Engineer: The target is a redox-active disulfide protein from Methanobrevibacter: MVYKVEVFTSPTCPHCPGAVRLVEKAKEELGDALDVTIYNTAEAEAMEIARKYHIMYVPTIIIDGEIKFQGAPSYDELMAELK

The starting nanobody is: QVQLQESGGGLVQPGGSLRLSCAASGSISSIDVMGWYRQTPGNQRELVATISSGGSTNYADSLKGRFTISRENAENTVYLQMNSLKPEDTAIYYCKYFAEEPGHRLAEYWGQGTQVTVSS

The two are predicted to dock like this:
Amino acid sequence: MVYKVEVFTSPTCPHCPGAVRLVEKAKEELGDALDVTIYNTAEAEAMEIARKYHIMYVPTIIIDGEIKFQGAPSYDELMAELK
Amino acid sequence: QVQLQESGGGLVQPGGSLRLSCAASGSISSIDVMGWYRQTPGNQRELVATISSGGSTNYADSLKGRFTISRENAENTVYLQMNSLKPEDTAIYYCKYFAEEPGHRLAEYWGQGTQVTVSS
């Protein structure tokens, strides 16, 4: 089973680097079980994807097409969604 | 607050050209995305083209080669050059401004729209 993890960020978002680091740590531990994509909402293509998901805040973590976190979670909270 | 002023719409014959412009004013971010969406009666707004302050672009696949987006960052203005216009391009064209605001909120603003009509 592969989880699709999408992280939405912006260049000026102070909590976004922390959220990215948590997802990258999860990828190191779970390997091929995670498919991770990091989006920068300052880019035109990523902004359109964020609009279609109705994302209102950064960082936002989407897992399998659903918003799971708005803001950076704890590592334990993140891993609970990834079993 | 961001205000958007669209211009350049109108009536044109098939095969003709129009250039839309949209000037943004107010609380403008140095990192933003601007562009154009269009809407026909009974349908949702659909992407036409967007461009970031850094120059990245996004186009609807069906409009590639006919429509070109550009911007003047010093004046916070985006332009849409529309060539080889067809009757199916008839729509209200809306300017959009998108940026992160304080509090890490992603904000979007829409213009009031400008009508483009392609008819013989």

Analyst: All structures and outcomes discussed here are computed predictions, unverified by measurement.

Engineer: What does L106F, in the binder's CDR3, do?

Analyst: It is predicted to be deleterious, so leucine stays. Leu106 lies against the target's Ile55, Met56 and Val58 and forms a backbone hydrogen bond with Met56. Phenylalanine keeps all that and reaches target Thr41 and Tyr57, but binder Lys96 loses contact with target Met47. The larger ring may disturb the fit nearby.

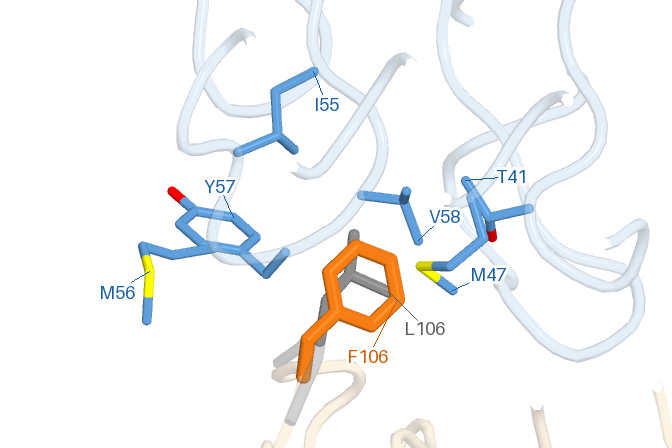
L106F near target Ile55, Met56 and Val58, with the old side chain gray, the new one orange and target residues blue. Throughout, dashed lines are the polar contacts of just the one model drawn; the text goes by what most predictions agree on, which may be fewer bonds.

Engineer: And S56I, in CDR2?

Analyst: Predicted affinity falls sharply. Binder Ser56 hydrogen-bonds to the backbone of target Ala44, which an isoleucine side chain cannot do. That is a plausible cause, though this candidate has no reliable modelled complex to inspect.

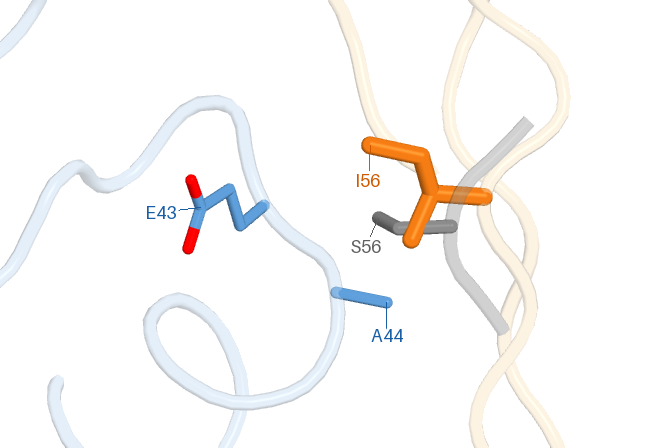
S56I beside target Glu43 and Ala44.

Engineer: What about L106R?

Analyst: It is predicted to destabilize the complex severely, and the binder's placement becomes uncertain. Arginine would bring a charge among the target's nonpolar Ile55, Met56 and Val58, probably giving up water without gaining a compensating partner.

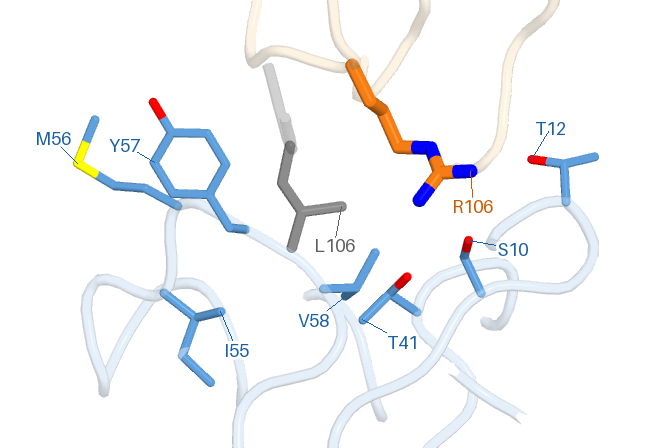
L106R overlaid on the earlier design's pose, near target Ile55, Met56 and Val58.

Engineer: How does T57Y/F98M fare, in CDR2 and CDR3?

Analyst: Predicted binding is improved, and this becomes the working design. Binder residue 57 only grazes target Ala44 either way, while Met98 takes over phenylalanine's contact with target Met47. Binder Leu106 now reaches Met47 as Lys96 leaves it, and binder Glu108 replaces Tyr37 against target Arg51. Flexible methionine may let its neighbours settle, but neither edit can be credited alone.

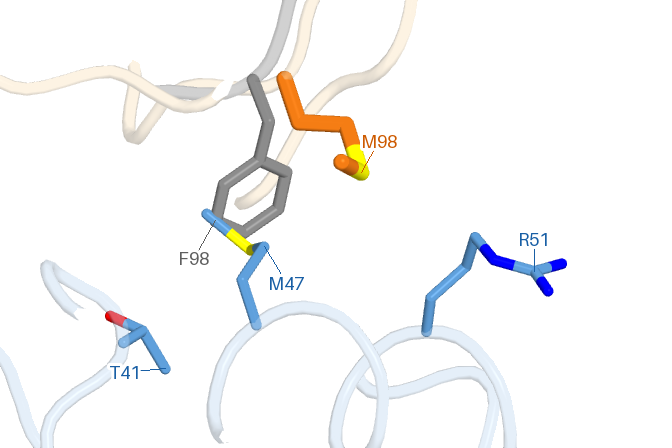
F98M with target Thr41, Met47 and Arg51.

Engineer: What happens with S52R, in CDR2?

Analyst: Predicted binding is greatly reduced, with no dependable arrangement for the complex. Binder Ser52 just skims target Ala42, Glu43 and Ala44. Although arginine could in principle pair with the glutamate, there may be too little room for it.

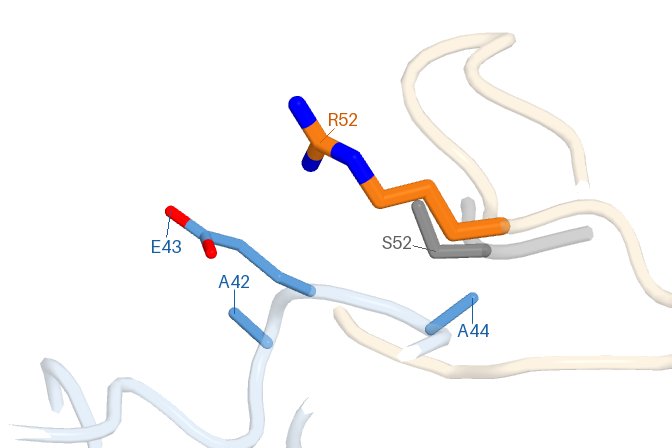
S52R beside target Ala42, Glu43 and Ala44.

Engineer: And Y57M/H104V, in CDR2 and CDR3?

Analyst: Predicted affinity falls. Binder residue 57 remains marginal. Val104 keeps histidine's backbone hydrogen bond with target Val58, but trades contact with target Pro14 for Cys13 and Val58. Binder Leu106 and Glu108 also lose target Met47 and Arg51, respectively. Those losses may matter, and either edit could be responsible.

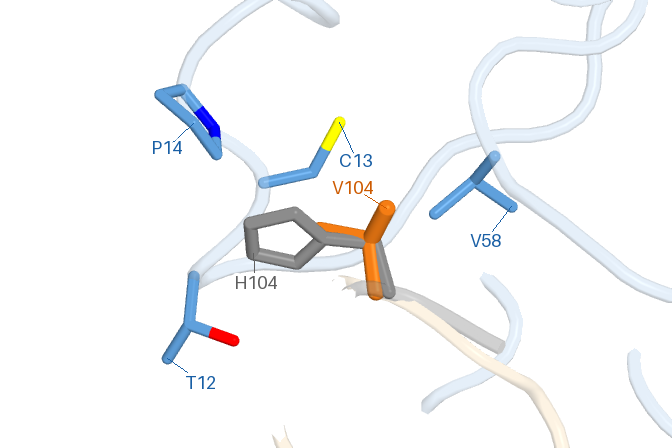
H104V among target Cys13, Pro14 and Val58.

Engineer: What does L106Y do?

Analyst: It is predicted to be strongly deleterious, and the candidate cannot be placed reliably. In the working design, leucine nestles against target Met47, Met56 and Val58. Tyrosine's bulky ring and polar hydroxyl probably suit that greasy patch poorly.

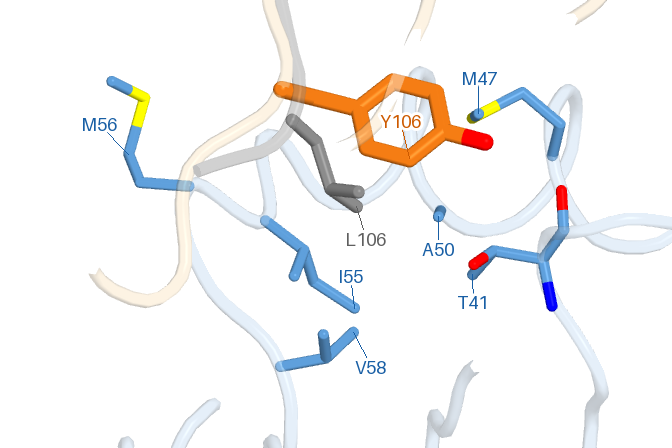
L106Y overlaid on the earlier design's pose, near target Met47, Met56 and Val58.

Engineer: How about V33F/M98L, in CDR1 and CDR3?

Analyst: Predicted affinity drops steeply, leaving no trustworthy geometry. Binder Val33 touches target Ala44 and Met47, and binder Met98 leans on that same methionine. Adding a ring and a branched side chain may crowd it, though their effects cannot be separated.

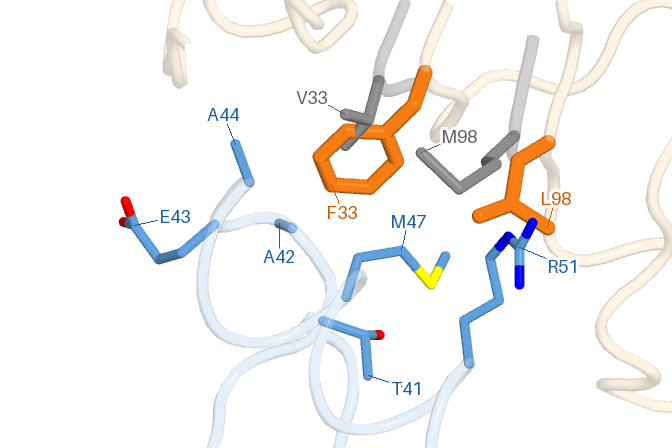
V33F/M98L around target Ala44 and Met47.

Engineer: What comes of H104G?

Analyst: It is predicted to be beneficial and joins the working design. Glycine gives up histidine's contact with target Pro14 but keeps the backbone bond to target Val58. Binder Glu100 gains contact with target Cys13 and Val58, while binder Glu108 leaves target Arg51. Removing a side chain may give the loop room or flexibility to seat itself.

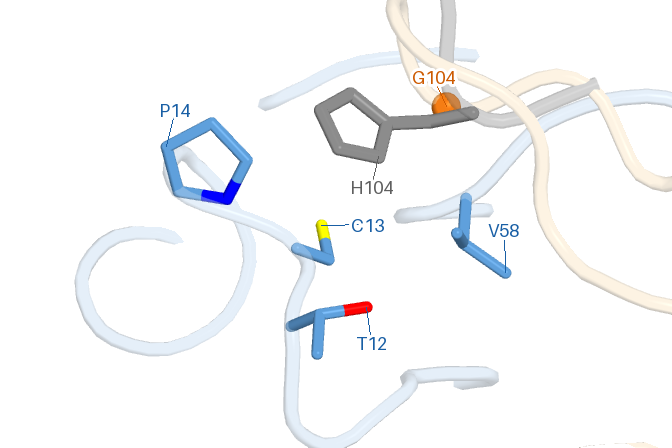
H104G near target Cys13, Pro14 and Val58.

Engineer: And M98L/L106F, both in CDR3?

Analyst: The pair is predicted to destabilize the complex greatly. Leu98 still meets target Met47, Phe106 adds target Thr41, Met47 and Ile55, and binder Tyr37 gains a hydrogen bond to target Arg51. Binder Glu100, however, loses target Cys13 and Val58. As with L106F alone, touching more residues need not mean fitting better.

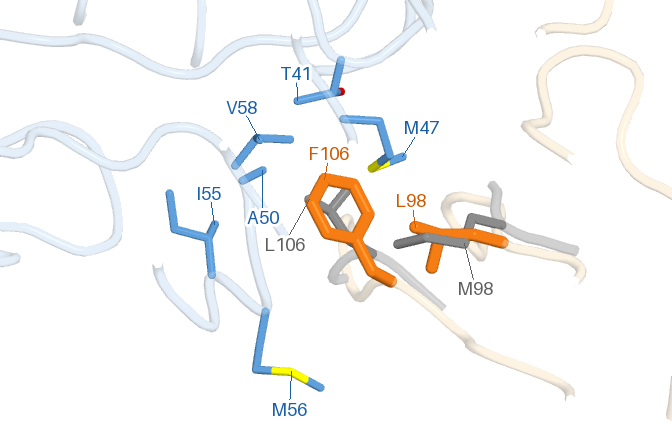
M98L/L106F with target Met47, Ile55, Met56 and Val58.

Engineer: What about G104R?

Analyst: Predicted binding is much reduced. Arginine retains the backbone bond to target Val58 and reaches target His15. Target Arg51 gains contact with binder Met98 and a salt bridge with binder Glu108. Yet binder Glu100 again loses target Cys13 and Val58, suggesting that the long side chain disrupts the loop shape glycine allows.

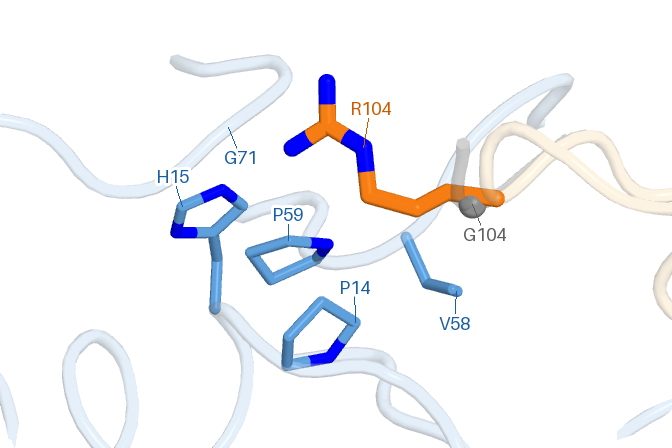
G104R near target Pro14, His15 and Val58.

Engineer: How does the neighbouring edit G103V fare?

Analyst: Predicted affinity rises, and Val103 enters the working design. Glycine here only brushes target Tyr57, whereas valine rests against target Thr12, and binder Leu106 gains target Ile55. Binder Ile31 loses target Pro11, and binder Glu100 loses target Cys13 and Val58, so those contacts appear dispensable. The added packing, perhaps with a stiffer loop, seems to outweigh them.

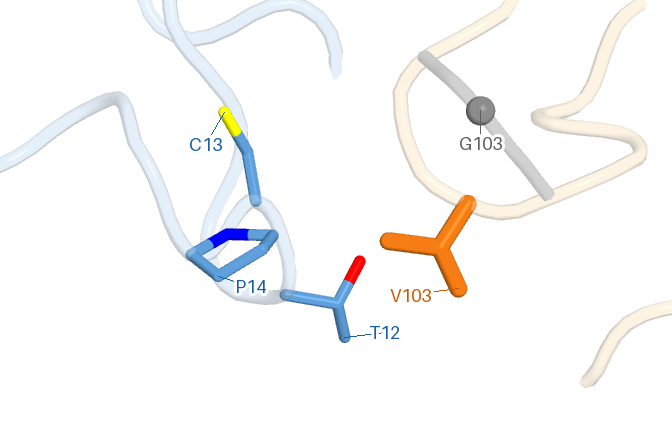
G103V near target Thr12, Cys13 and Pro14, with the old binder overlaid on the new pose.

Engineer: What does L106I do?

Analyst: It is predicted to be highly deleterious. Isoleucine holds target Met47 and Met56, including the backbone bond, but loses Ile55 and Val58. Binder Val103 leaves target Thr12, although binder Ile31 and Glu100 regain target Pro11 and Val58, respectively. Since leucine and isoleucine are equal in size, the branch point probably matters.

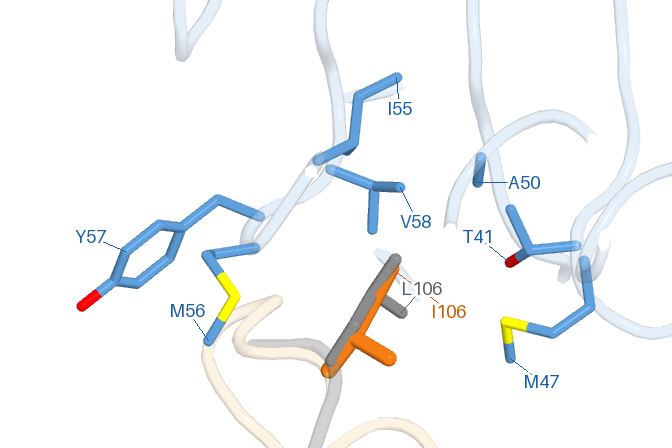
L106I among target Met47, Ile55, Met56 and Val58.

Engineer: And M98R?

Analyst: Predicted affinity falls a long way, and no credible binding arrangement emerges. Binder Met98 makes a nonpolar contact with target Met47, where a charged group is likely costly to bury.

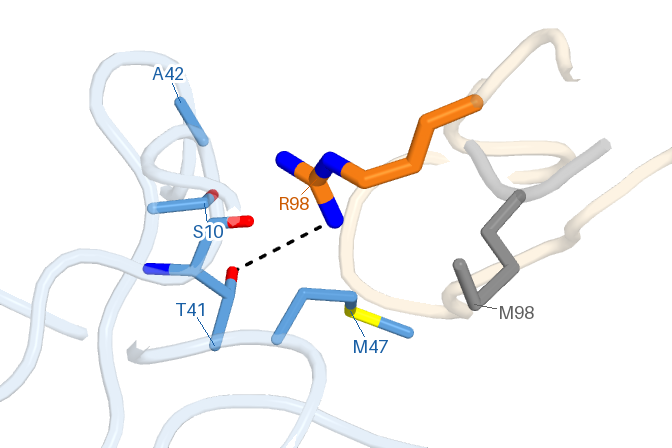
M98R near target Thr41, Ala42 and Met47.

Engineer: What happens with K96R/G104S, in CDR3?

Analyst: Predicted binding is sharply reduced. Arg96 now touches target Arg51 but, like lysine, puts a positive charge beside it. Ser104 keeps the backbone bond and adds contact with target Val58. Binder Ile31 regains target Pro11, while binder Val103 and Leu106 lose target Thr12 and Ile55, respectively. Repulsion, a shifted loop or both could explain it.

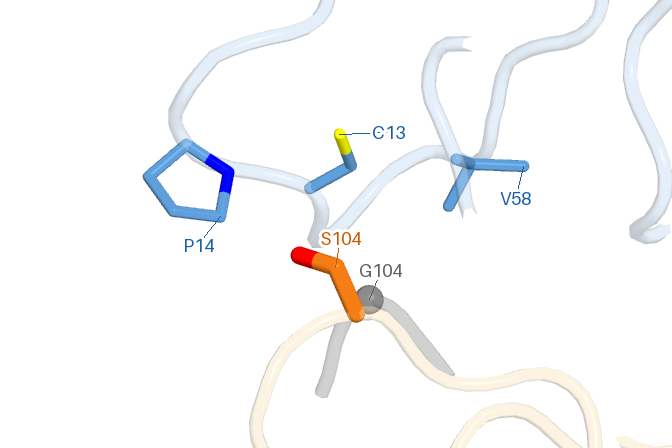
G104S beside target Cys13, Pro14 and Val58.

Engineer: How about Y57L/N58D, in CDR2?

Analyst: This candidate is predicted to destabilize the complex substantially. Leu57 stays peripheral. Asp58 keeps asparagine's contacts with target Ala44 and Glu45 but brings a negative charge near target Glu48, a likely penalty. Binder Ser56 and Ile31 gain target Glu43 and Pro11, while binder Val103 and Leu106 again lose target Thr12 and Ile55. Neither edit is isolated here.

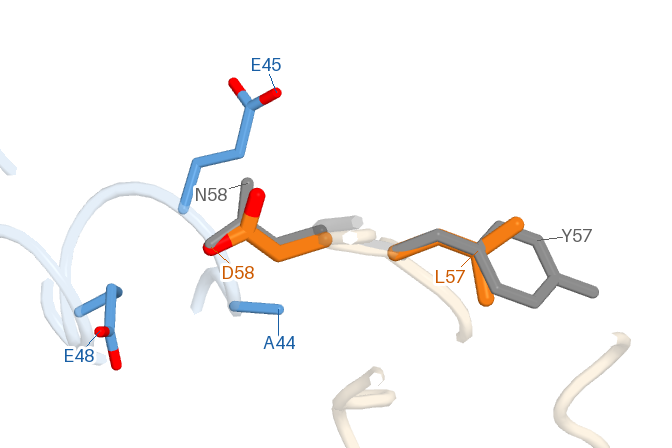
Y57L/N58D with target Ala44, Glu45 and Glu48.

Engineer: And S56T/G104D?

Analyst: Predicted affinity falls heavily. Thr56 preserves serine's hydrogen bond to target Ala44, and Asp104 keeps the backbone bond while pressing against target Val58. As in the Ser104 candidate, the binder regains target Pro11 but loses packing at target Thr12 and Ile55. That repetition hints that a side chain at 104 shifts the loop, though Thr56 may contribute.

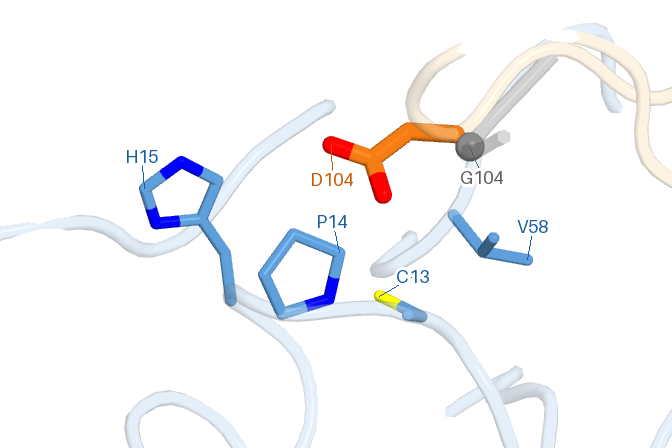
G104D near target Cys13, Pro14, His15 and Val58.

Engineer: What does E108W do, in CDR3?

Analyst: It is predicted to be strongly deleterious. Binder Glu108 has no consistent target contact in the working design, while tryptophan lies against target Arg51. That added contact does not explain the loss.

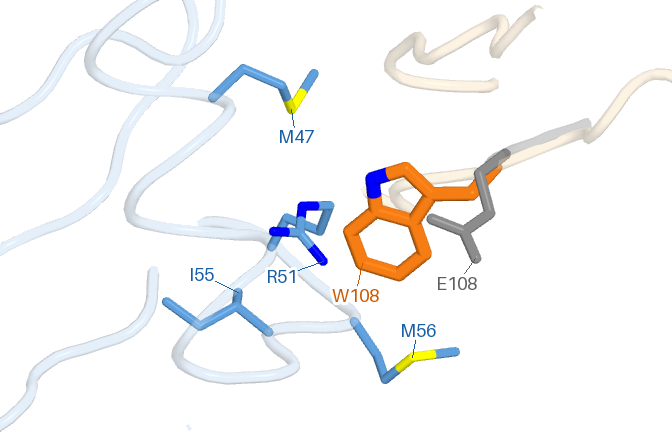
E108W near target Met47, Arg51, Ile55 and Met56.

Engineer: Which design comes out best overall?

Analyst: The one carrying T57Y/F98M/G103V/H104G, with a confidently modelled interface and predicted binding greatly improved over the start: QVQLQESGGGLVQPGGSLRLSCAASGSISSIDVMGWYRQTPGNQRELVATISSGGSYNYADSLKGRFTISRENAENTVYLQMNSLKPEDTAIYYCKYMAEEPVGRLAEYWGQGTQVTVSS

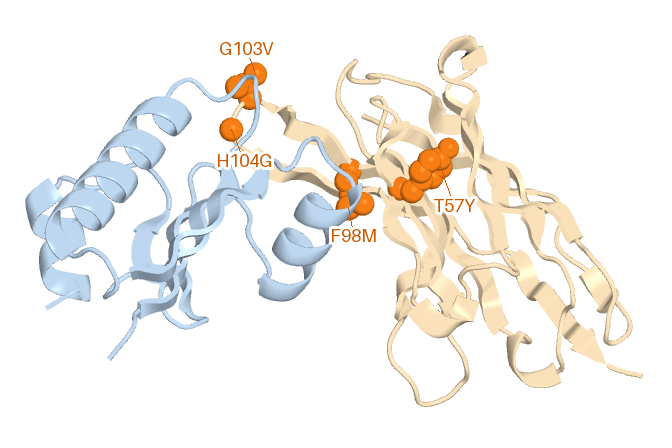
The final complex, with the target pale blue, the binder pale orange and side chains that differ from the start as orange spheres.

Engineer: What does this target want from a binder?

Analyst: The predictions favor a CDR3 whose backbone pairs with target Val58 and Met56 through binder positions 104 and 106. Among the residues tried, they prefer glycine at 104, valine at 103 against target Thr12, and leucine at 106 in the patch formed by target Met47, Ile55, Met56 and Val58. Binder Val33 and Met98 add nonpolar cover for Met47. Tyr57 accompanies Met98, but its own contribution is unresolved.

The favored design also keeps hydrogen bonds from binder Ser56 to target Ala44, binder Glu100 to target Ser10 and Thr12, and framework Tyr37 to target Glu48 and Arg51, though no edit probes Glu100 or Tyr37. Small Ser52 and neutral Asn58 appear to suit the acidic stretch from target Glu43 to Glu48.

On the binder, the predictions argue against arginine at 52, 98, 104 or 106, rings at 106, isoleucine at 56 or 106, tryptophan at 108, and probably a negative charge at 58. Overall, they favor side chains that fit closely over larger ones that merely touch more of the target.